User: What surface does this 84-residue minibinder cover on its target, an endonuclease from Candidatus Roizmanbacteria?

Target sequence: MHYFYILRCSGNSLYCGQTTSIGRRIKEHNEDPKKSARYTWGRRPVRLVYFEEYKTLSDVLKRELEVKSWTKKKKELLVESWKAGKK

Starting binder: SEIEAILRRLRRLARRAERLGVKAIRAVLRYYEPRLIAIRNGEVPADFYENNGGADSEEEYLDDIDQRLDEFADYLDEEEEEQQ

Here is the predicted structure of the unmutated complex.
Amino acid sequence: MHYFYILRCSGNSLYCGQTTSIGRRIKEHNEDPKKSARYTWGRRPVRLVYFEEYKTLSDVLKRELEVKSWTKKKKELLVESWKAGKK
Amino acid sequence: SEIEAILRRLRRLARRAERLGVKAIRAVLRYYEPRLIAIRNGEVPADFYENNGGADSEEEYLDDIDQRLDEFADYLDEEEEEQQ
Repeated sequence: MHYFYILRCSGNSLYCGQTTSIGRRIKEHNEDPKKSARYTWGRRPVRLVYFEEYKTLSDVLKRELEVKSWTKKKKELLVESWKAGKK
Repeated sequence: SEIEAILRRLRRLARRAERLGVKAIRAVLRYYEPRLIAIRNGEVPADFYENNGGADSEEEYLDDIDQRLDEFADYLDEEEEEQQ
């Protein structure tokens, strides 16, 4: 199973990525300088604010590229819609 | 330059992904290539990084691509071993 995810970084910016394990990846971003991303390491702590589940690498990579091309405002709208429909 | 090194590695990985039949990775690499070329040529609009990756700067954009190339290389190493 593959996950697309969005993190809230310190300073209120957003970072998006993909992973097979959300819990492990967030821990890496916050605690492991070698496995984190340079963007998130300099903006710790980061926290999960959105995710989607995909069965294939192809689908999750396609979604990640799509969202990465969005403006910050559009990404914020996606995050807020998820909070409104919080499960 | 850093961009030229990334482009050379990206092109090697794209050929590798095609040889191994991993179309998803090849598609991502083909998405990045023209963008890297545009950056190298100084041909990107002022809001390029905000609108094309969520990075705040060229340095952060290139670092994200480098990290992704590392991940793809690892995936392709495993795929190649499985096909052998």

Expert: It covers a target helix bearing Leu57, Leu61, Glu64, Leu65 and Lys68, and a loop bearing Ala37, Arg38 and Arg43. The binder meets them with its second and third helices and the loop between. All structures and binding effects here come from computation, not measurement.

User: How would binding shift with E59K, E60D, R68H and E71D together?

Expert: Binder Glu59 and Glu60 pair with target Arg38 and Arg43. Binder Arg68 pairs with Glu64 but lies near the like-charged Lys68, while Glu71 only grazes Gln18 and Arg25. Binding would probably strengthen, making this mutant the incumbent. Lys59 has no steady partner, but Asp60 keeps Arg43 and adds Tyr39, and Asp71 pairs with Arg25. His68 hydrogen-bonds to Glu64 and rests against Leu61, Leu65 and Lys68. Better charge matching may help, though no single substitution can take the credit.

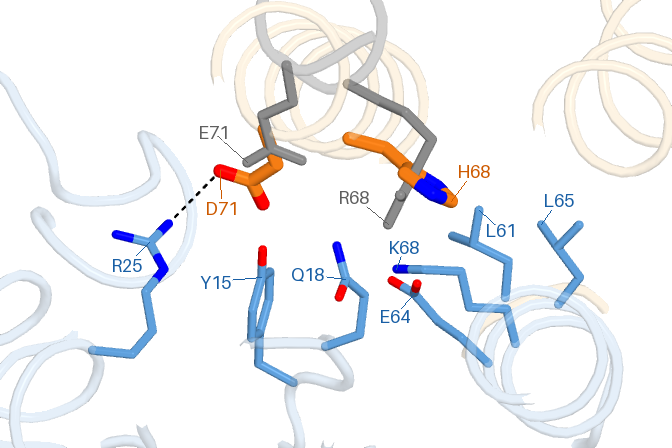
R68H and E71D near target Arg25, Glu64 and Lys68, with old side chains gray, new ones orange and target residues blue. The close-ups each come from a single predicted structure, whose polar contacts are dashed; the text counts only contacts that most of the models share.

User: Should D66E with Q67D be avoided?

Expert: Binder Asp66 forms a salt bridge with target Arg38, and Gln67 touches Ala37. No, predicted binding rises sharply, and both are carried forward. Glu66 keeps the bridge, while Asp67 adds its own and hydrogen-bonds to the backbone of Arg38 and Tyr39. A short carboxylate seems well suited to that loop's backbone amides, although the two changes are not separated here.

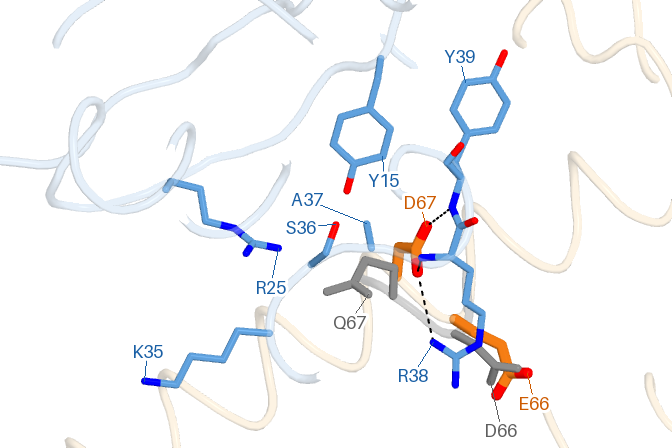
Q67D and D66E beside target Ala37, Arg38 and Tyr39.

User: Is D71R a gain-of-affinity substitution?

Expert: Binder Asp71 pairs with target Arg25. No, predicted affinity falls. Arg71 reaches Tyr15 and Glu64, but sits near the positive Arg25 and Lys68, and repulsion probably outweighs the new bonds.

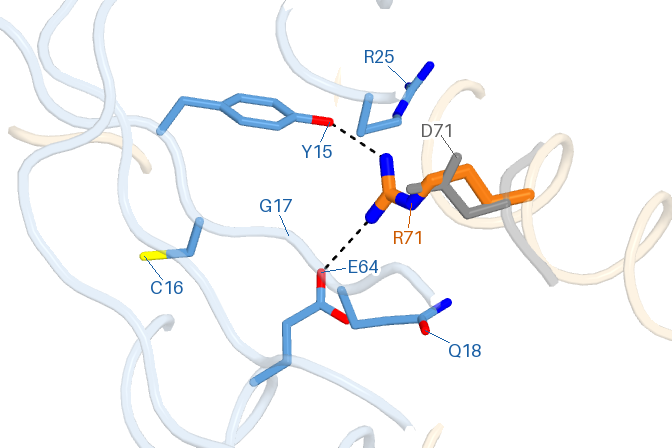
D71R among target Tyr15, Arg25 and Glu64.

User: How does E66Q stack up against the incumbent?

Expert: Binder Glu66 lies against target Arg38 and forms a salt bridge with it. The mutant is predicted to be roughly level, so Glu66 stays. Gln66 keeps the packing without the charge, suggesting that this bridge is dispensable with other acids nearby.

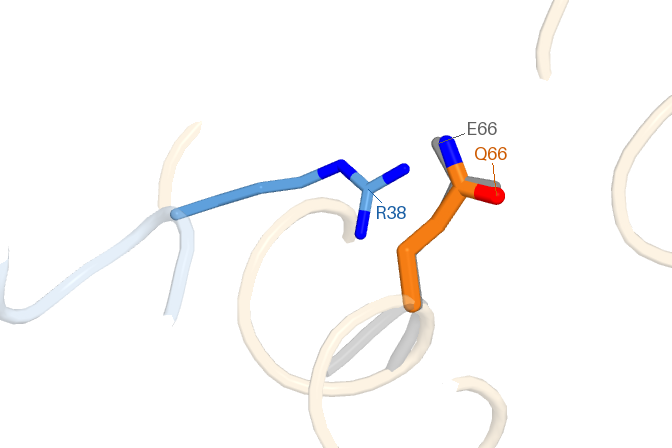
E66Q beside target Arg38.

User: What would H68T do to binding?

Expert: Binder His68 touches target Leu61, Glu64, Leu65 and Lys68, with a hydrogen bond to Glu64. Binding would probably strengthen, and Thr68 joins the incumbent. It trades those contacts for a hydrogen bond to Lys68. A small polar side chain may fit this spot more comfortably than a ring.

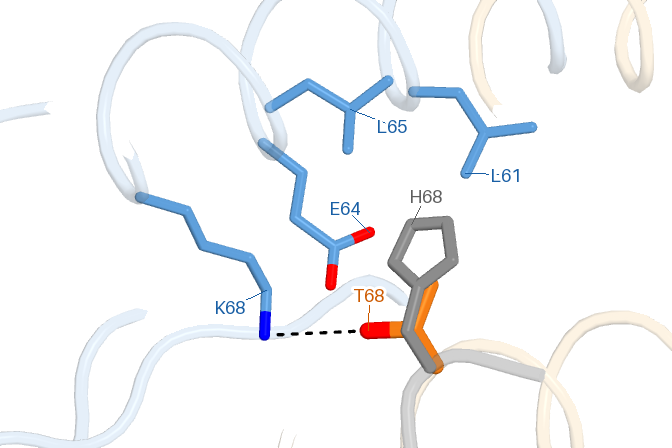
H68T facing target Leu61, Glu64, Leu65 and Lys68.

User: Is E66R with D70S a pair to avoid?

Expert: Binder Glu66 and Asp70 both pair with target Arg38. Yes, predicted binding drops. Arg66 puts a positive charge against Arg38, and Ser70 has no steady contact. Since merely neutralizing position 66 is tolerated, the likely cause is repulsion, the loss of Asp70, or both.

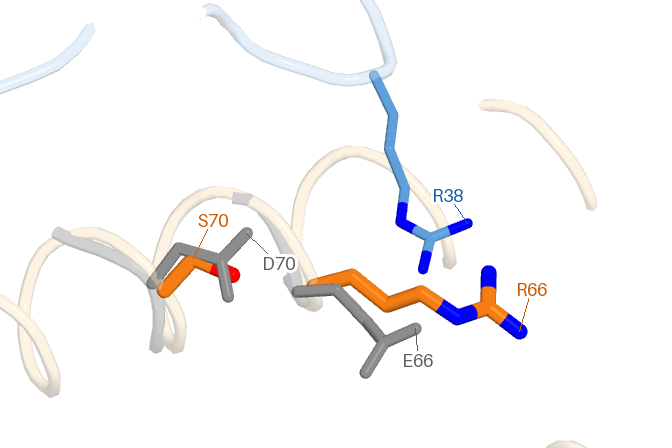
E66R and D70S near target Arg38.

User: With Thr68 now in place, does D71R gain affinity?

Expert: Binder Asp71 still pairs with target Arg25. No, predicted affinity falls steeply. Arg71 again meets the like-charged Arg25, this time without compensating bonds to Tyr15 or Glu64. Both results suggest that this position needs an acid.

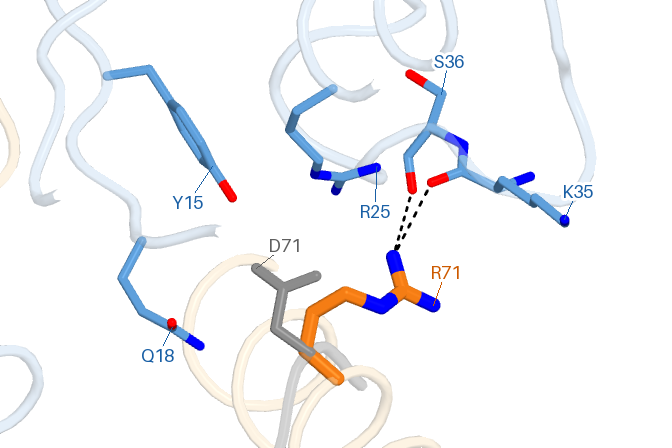
D71R near target Tyr15, Gln18 and Arg25.

User: Where does N52E with G53L stand against the incumbent?

Expert: In the binder's loop, Asn52 brushes target Lys68, Ser69 and Trp70, while the Gly53 backbone hydrogen-bonds to Trp70 and Lys75. The mutant is predicted to fall behind. Both new residues make only glancing contact, and those hydrogen bonds vanish. Glycine may allow a backbone shape that leucine resists, though Glu52 could also contribute.

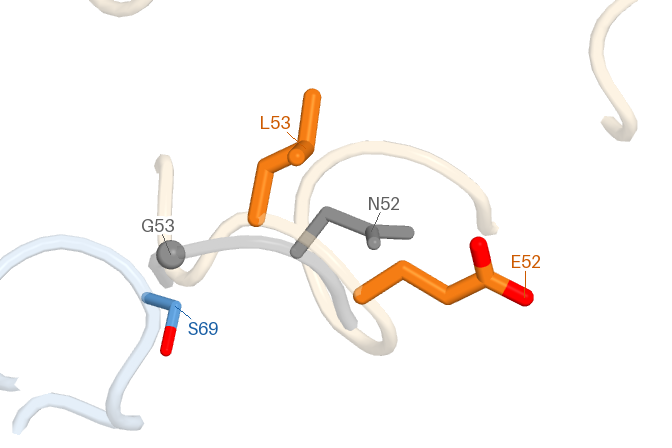
G53L and N52E near target Ser69, with the old binder laid onto the new pose.

User: How would binding respond to V28R, Y31N, N52D and D60E?

Expert: Binder Val28 rests on target Leu61, and Tyr31 on Leu65 and Ser69. Asn52 skims the target around Ser69, and Asp60 meets Tyr39 and Arg43. Binding would likely weaken greatly. Arg28 pairs with Glu64 but leaves Leu61, Asn31 keeps only Leu65, and the binder's Tyr32 loses Leu65. Positions 52 and 60 change little in their contacts, so poorer hydrophobic cover of the leucines is a plausible cause.

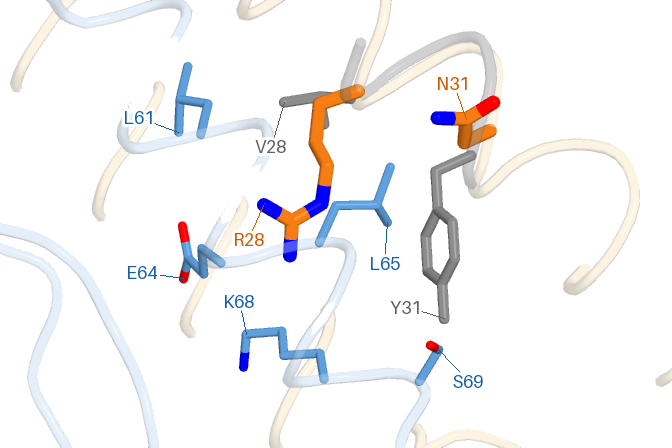
V28R and Y31N against target Leu61, Glu64, Leu65 and Ser69.

User: Should R40A be avoided?

Expert: Arg40, in the binder's second helix, has no steady target partner. Yes, predicted binding drops. Ala40 has no partner either, so the contacts do not explain the result.

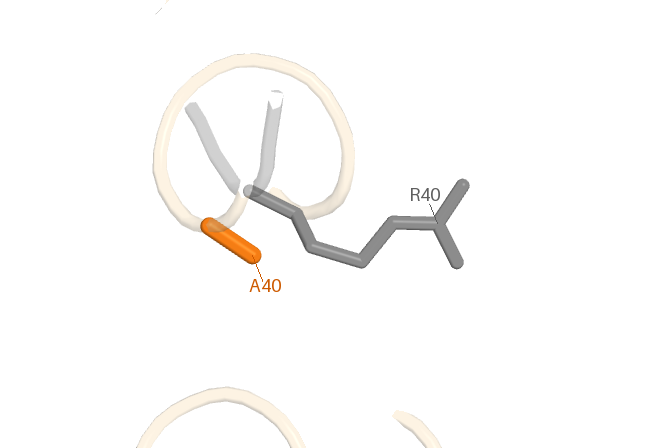
R40A, with no target residue close enough to be drawn.

User: Does A24H with D63N improve affinity?

Expert: Binder Ala24 sits against target Leu57 and Ser58, and Asp63 against Arg38. No, predicted affinity is much lower. His24 retains only Ser58, and the binder's Val28 comes off Leu61. Asn63 still touches Arg38, but without a charge. Histidine may be too bulky for this close approach between helices, though the effects cannot be separated.

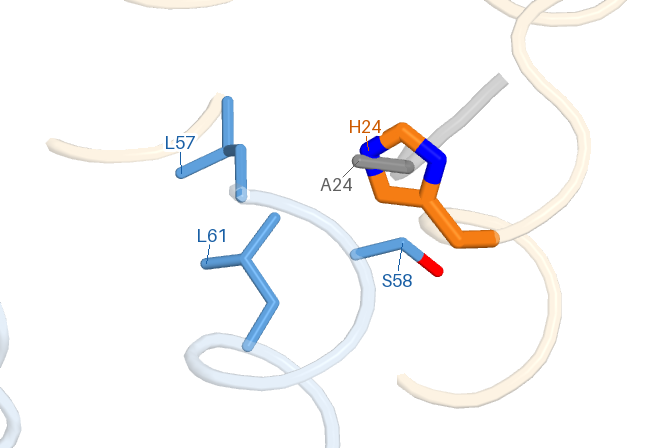
A24H beside target Leu57, Ser58 and Leu61.

User: How does D67Y compare with the incumbent?

Expert: Binder Asp67 touches target Tyr15 and Ala37, pairs with Arg38, and hydrogen-bonds to the backbone of Arg38 and Tyr39. The mutant is predicted to be far behind. Tyr67 merely grazes Tyr15, and the binder's Glu66 also loses Arg38. The ring probably cannot fit where the carboxylate does, and new salt bridges elsewhere do not compensate.

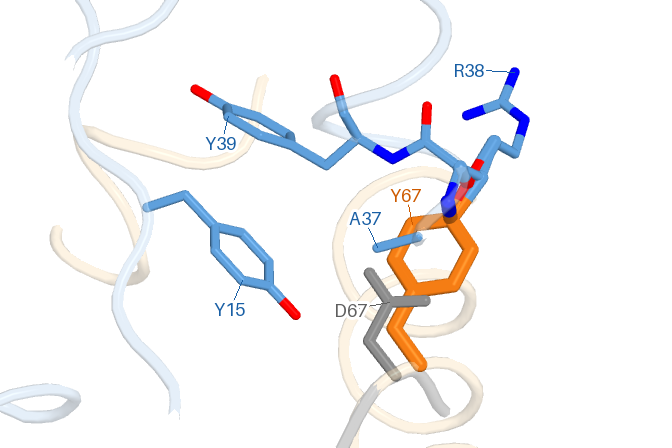
D67Y near target Tyr15, Ala37, Arg38 and Tyr39.

User: How would binding shift with Y31S, D67Y, D70Y and Y75L?

Expert: Binder Tyr31 covers target Leu65 and Ser69, Asp67 and Asp70 engage the Arg38 loop, and Tyr75 lies on Leu57. Binding would likely weaken greatly. No reliable pose emerges, so new contacts cannot be described. D67Y is already costly alone and may be enough to explain the drop.

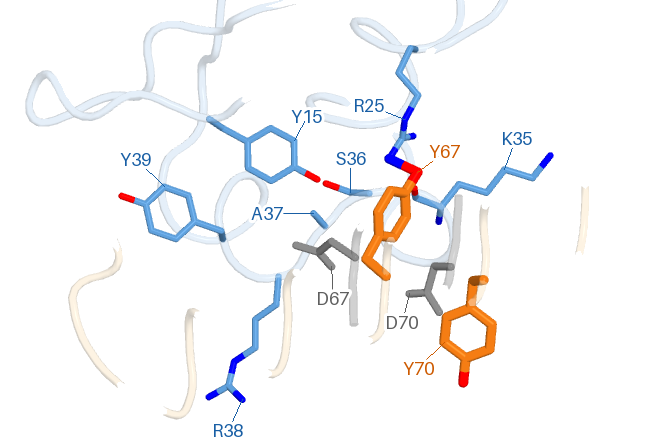
D67Y and D70Y near target Tyr15, Arg38 and Tyr39.

User: Should D67A be avoided?

Expert: It replaces the binder aspartate bonded to target Arg38 and Tyr39. Yes, predicted binding drops sharply. Ala67 still touches Tyr15 and Ala37, but the hydrogen bonds and salt bridge disappear, as does the bridge from the binder's Asp70 to Arg38. Bulk alone therefore seems not to be the issue: the polar bonds appear to matter.

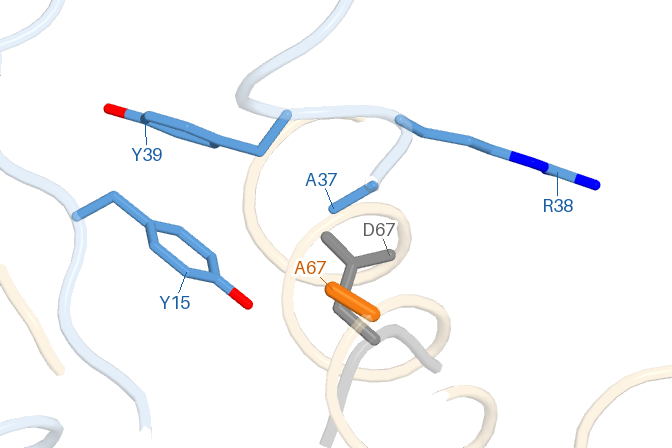
D67A beside target Tyr15, Ala37, Arg38 and Tyr39.

User: Is E82R a gain-of-affinity substitution?

Expert: Glu82, near the binder's C-terminus, makes no lasting target contact. No, predicted affinity is about the same, and Glu82 stays. Arg82 also finds no partner, which is probably why the charge reversal matters so little.

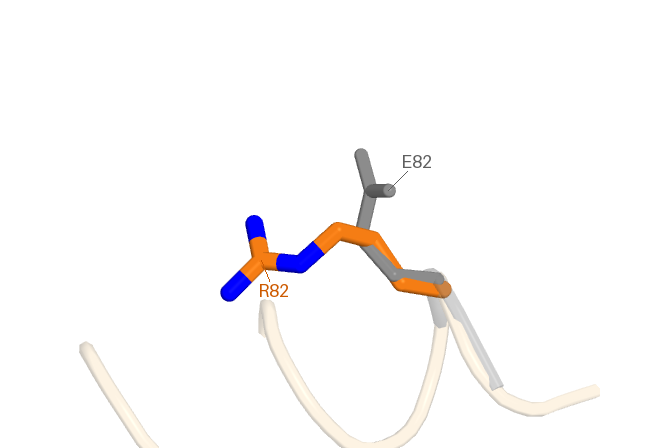
E82R, with no target residue near enough to be shown.

User: How does K23R with T68V stack up?

Expert: Binder Lys23 brushes target Ser58, and Thr68 hydrogen-bonds to Lys68. The mutant is predicted to trail the incumbent. Arg23 has no steady contact, and Val68 touches Lys68 without bonding to it. Valine is close to threonine in size, so the missing hydroxyl is a likely cause, though K23R may share the blame.

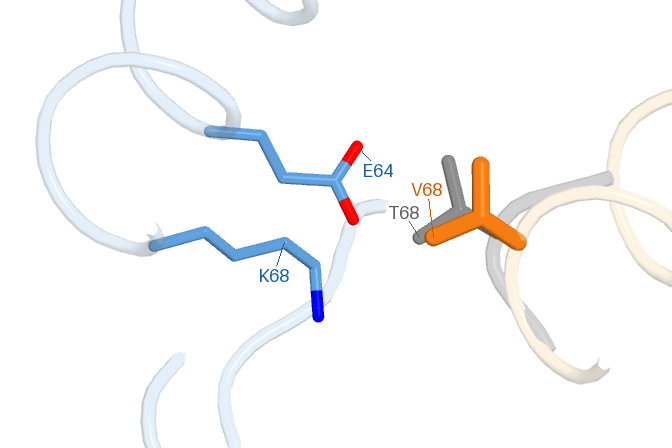
T68V near target Glu64 and Lys68.

User: What would A55F do to binding?

Expert: Ala55, in the binder's loop, has no steady target contact. Binding would probably strengthen, and this mutant becomes the incumbent. Phe55 packs against the target's Tyr39, presumably burying aromatic surface that alanine cannot reach.

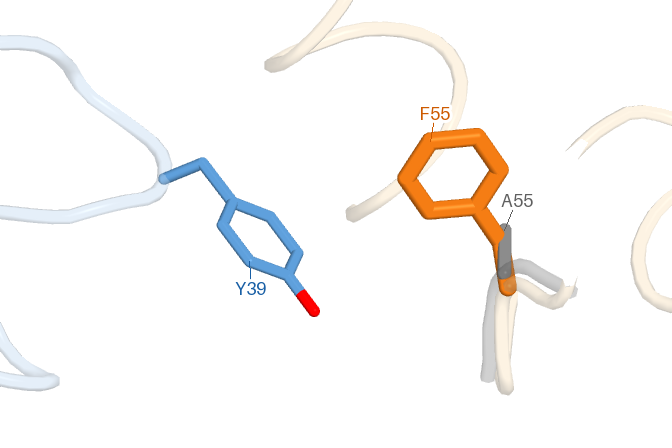
A55F beside target Tyr39.

User: Is D67E one to avoid?

Expert: Binder Asp67 nestles against target Tyr15, Ala37 and Arg38, hydrogen-bonding to the backbone of Arg38 and Tyr39. Yes, predicted binding drops sharply. Glu67 has the same charge but keeps only the Tyr15 and Ala37 contacts. Its extra methylene probably carries the carboxylate out of position for the backbone bonds.

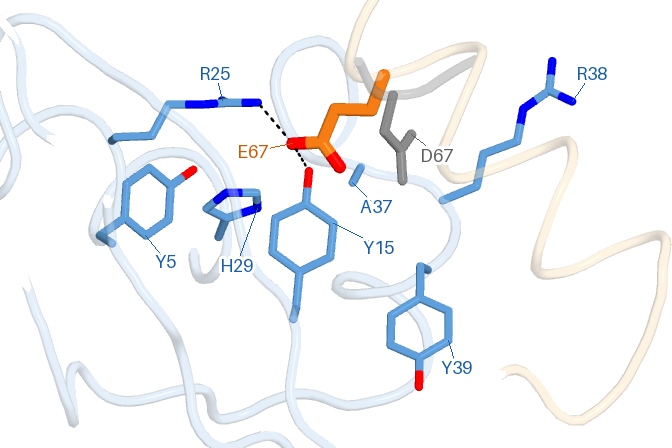
D67E among target Tyr15, Ala37, Arg38 and Tyr39.

User: Which design is best overall?

Expert: The incumbent carrying A55F, E59K, E60D, D66E, Q67D, R68T and E71D. It is predicted to bind far better than the start, and its modelled interface is a confident one.

Final binder: SEIEAILRRLRRLARRAERLGVKAIRAVLRYYEPRLIAIRNGEVPADFYENNGGFDSEKDYLDDIEDTLDDFADYLDEEEEEQQ

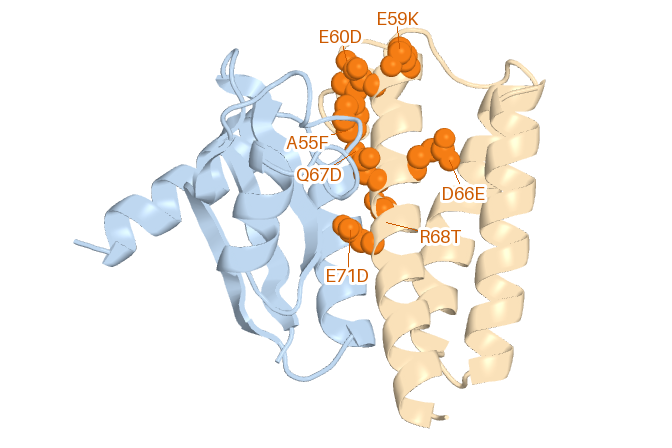
The final complex, with the target pale blue, the binder pale orange and the side chains that differ from the start as orange spheres.

User: What does this target want from a binder?

Expert: The predictions favor acids facing its arginines. The clearest case is binder Asp67, bonded to the backbone of target Arg38 and Tyr39, where alanine, tyrosine and even glutamate do far worse. Binder Asp71 pairs with Arg25, Asp60 with Arg43 and Asp70 with Arg38, while position 66 tolerates neutral glutamine. They also favor a small hydroxyl-bearing residue at binder position 68 and an aromatic ring at 55 against target Tyr39.

Over the target's Leu57, Leu61 and Leu65, the best design keeps a small Ala24 and hydrophobic Val28, Tyr31, Tyr32, Phe72 and Tyr75, with Gly53 supplying backbone bonds nearby. Support for these is less direct, since they change only in combination or not at all. The predictions argue against positive charge facing target Arg25 or Arg38, bulky or polar replacements over the leucines, and trimming binder Arg40 to alanine, even though it has no steady target contact.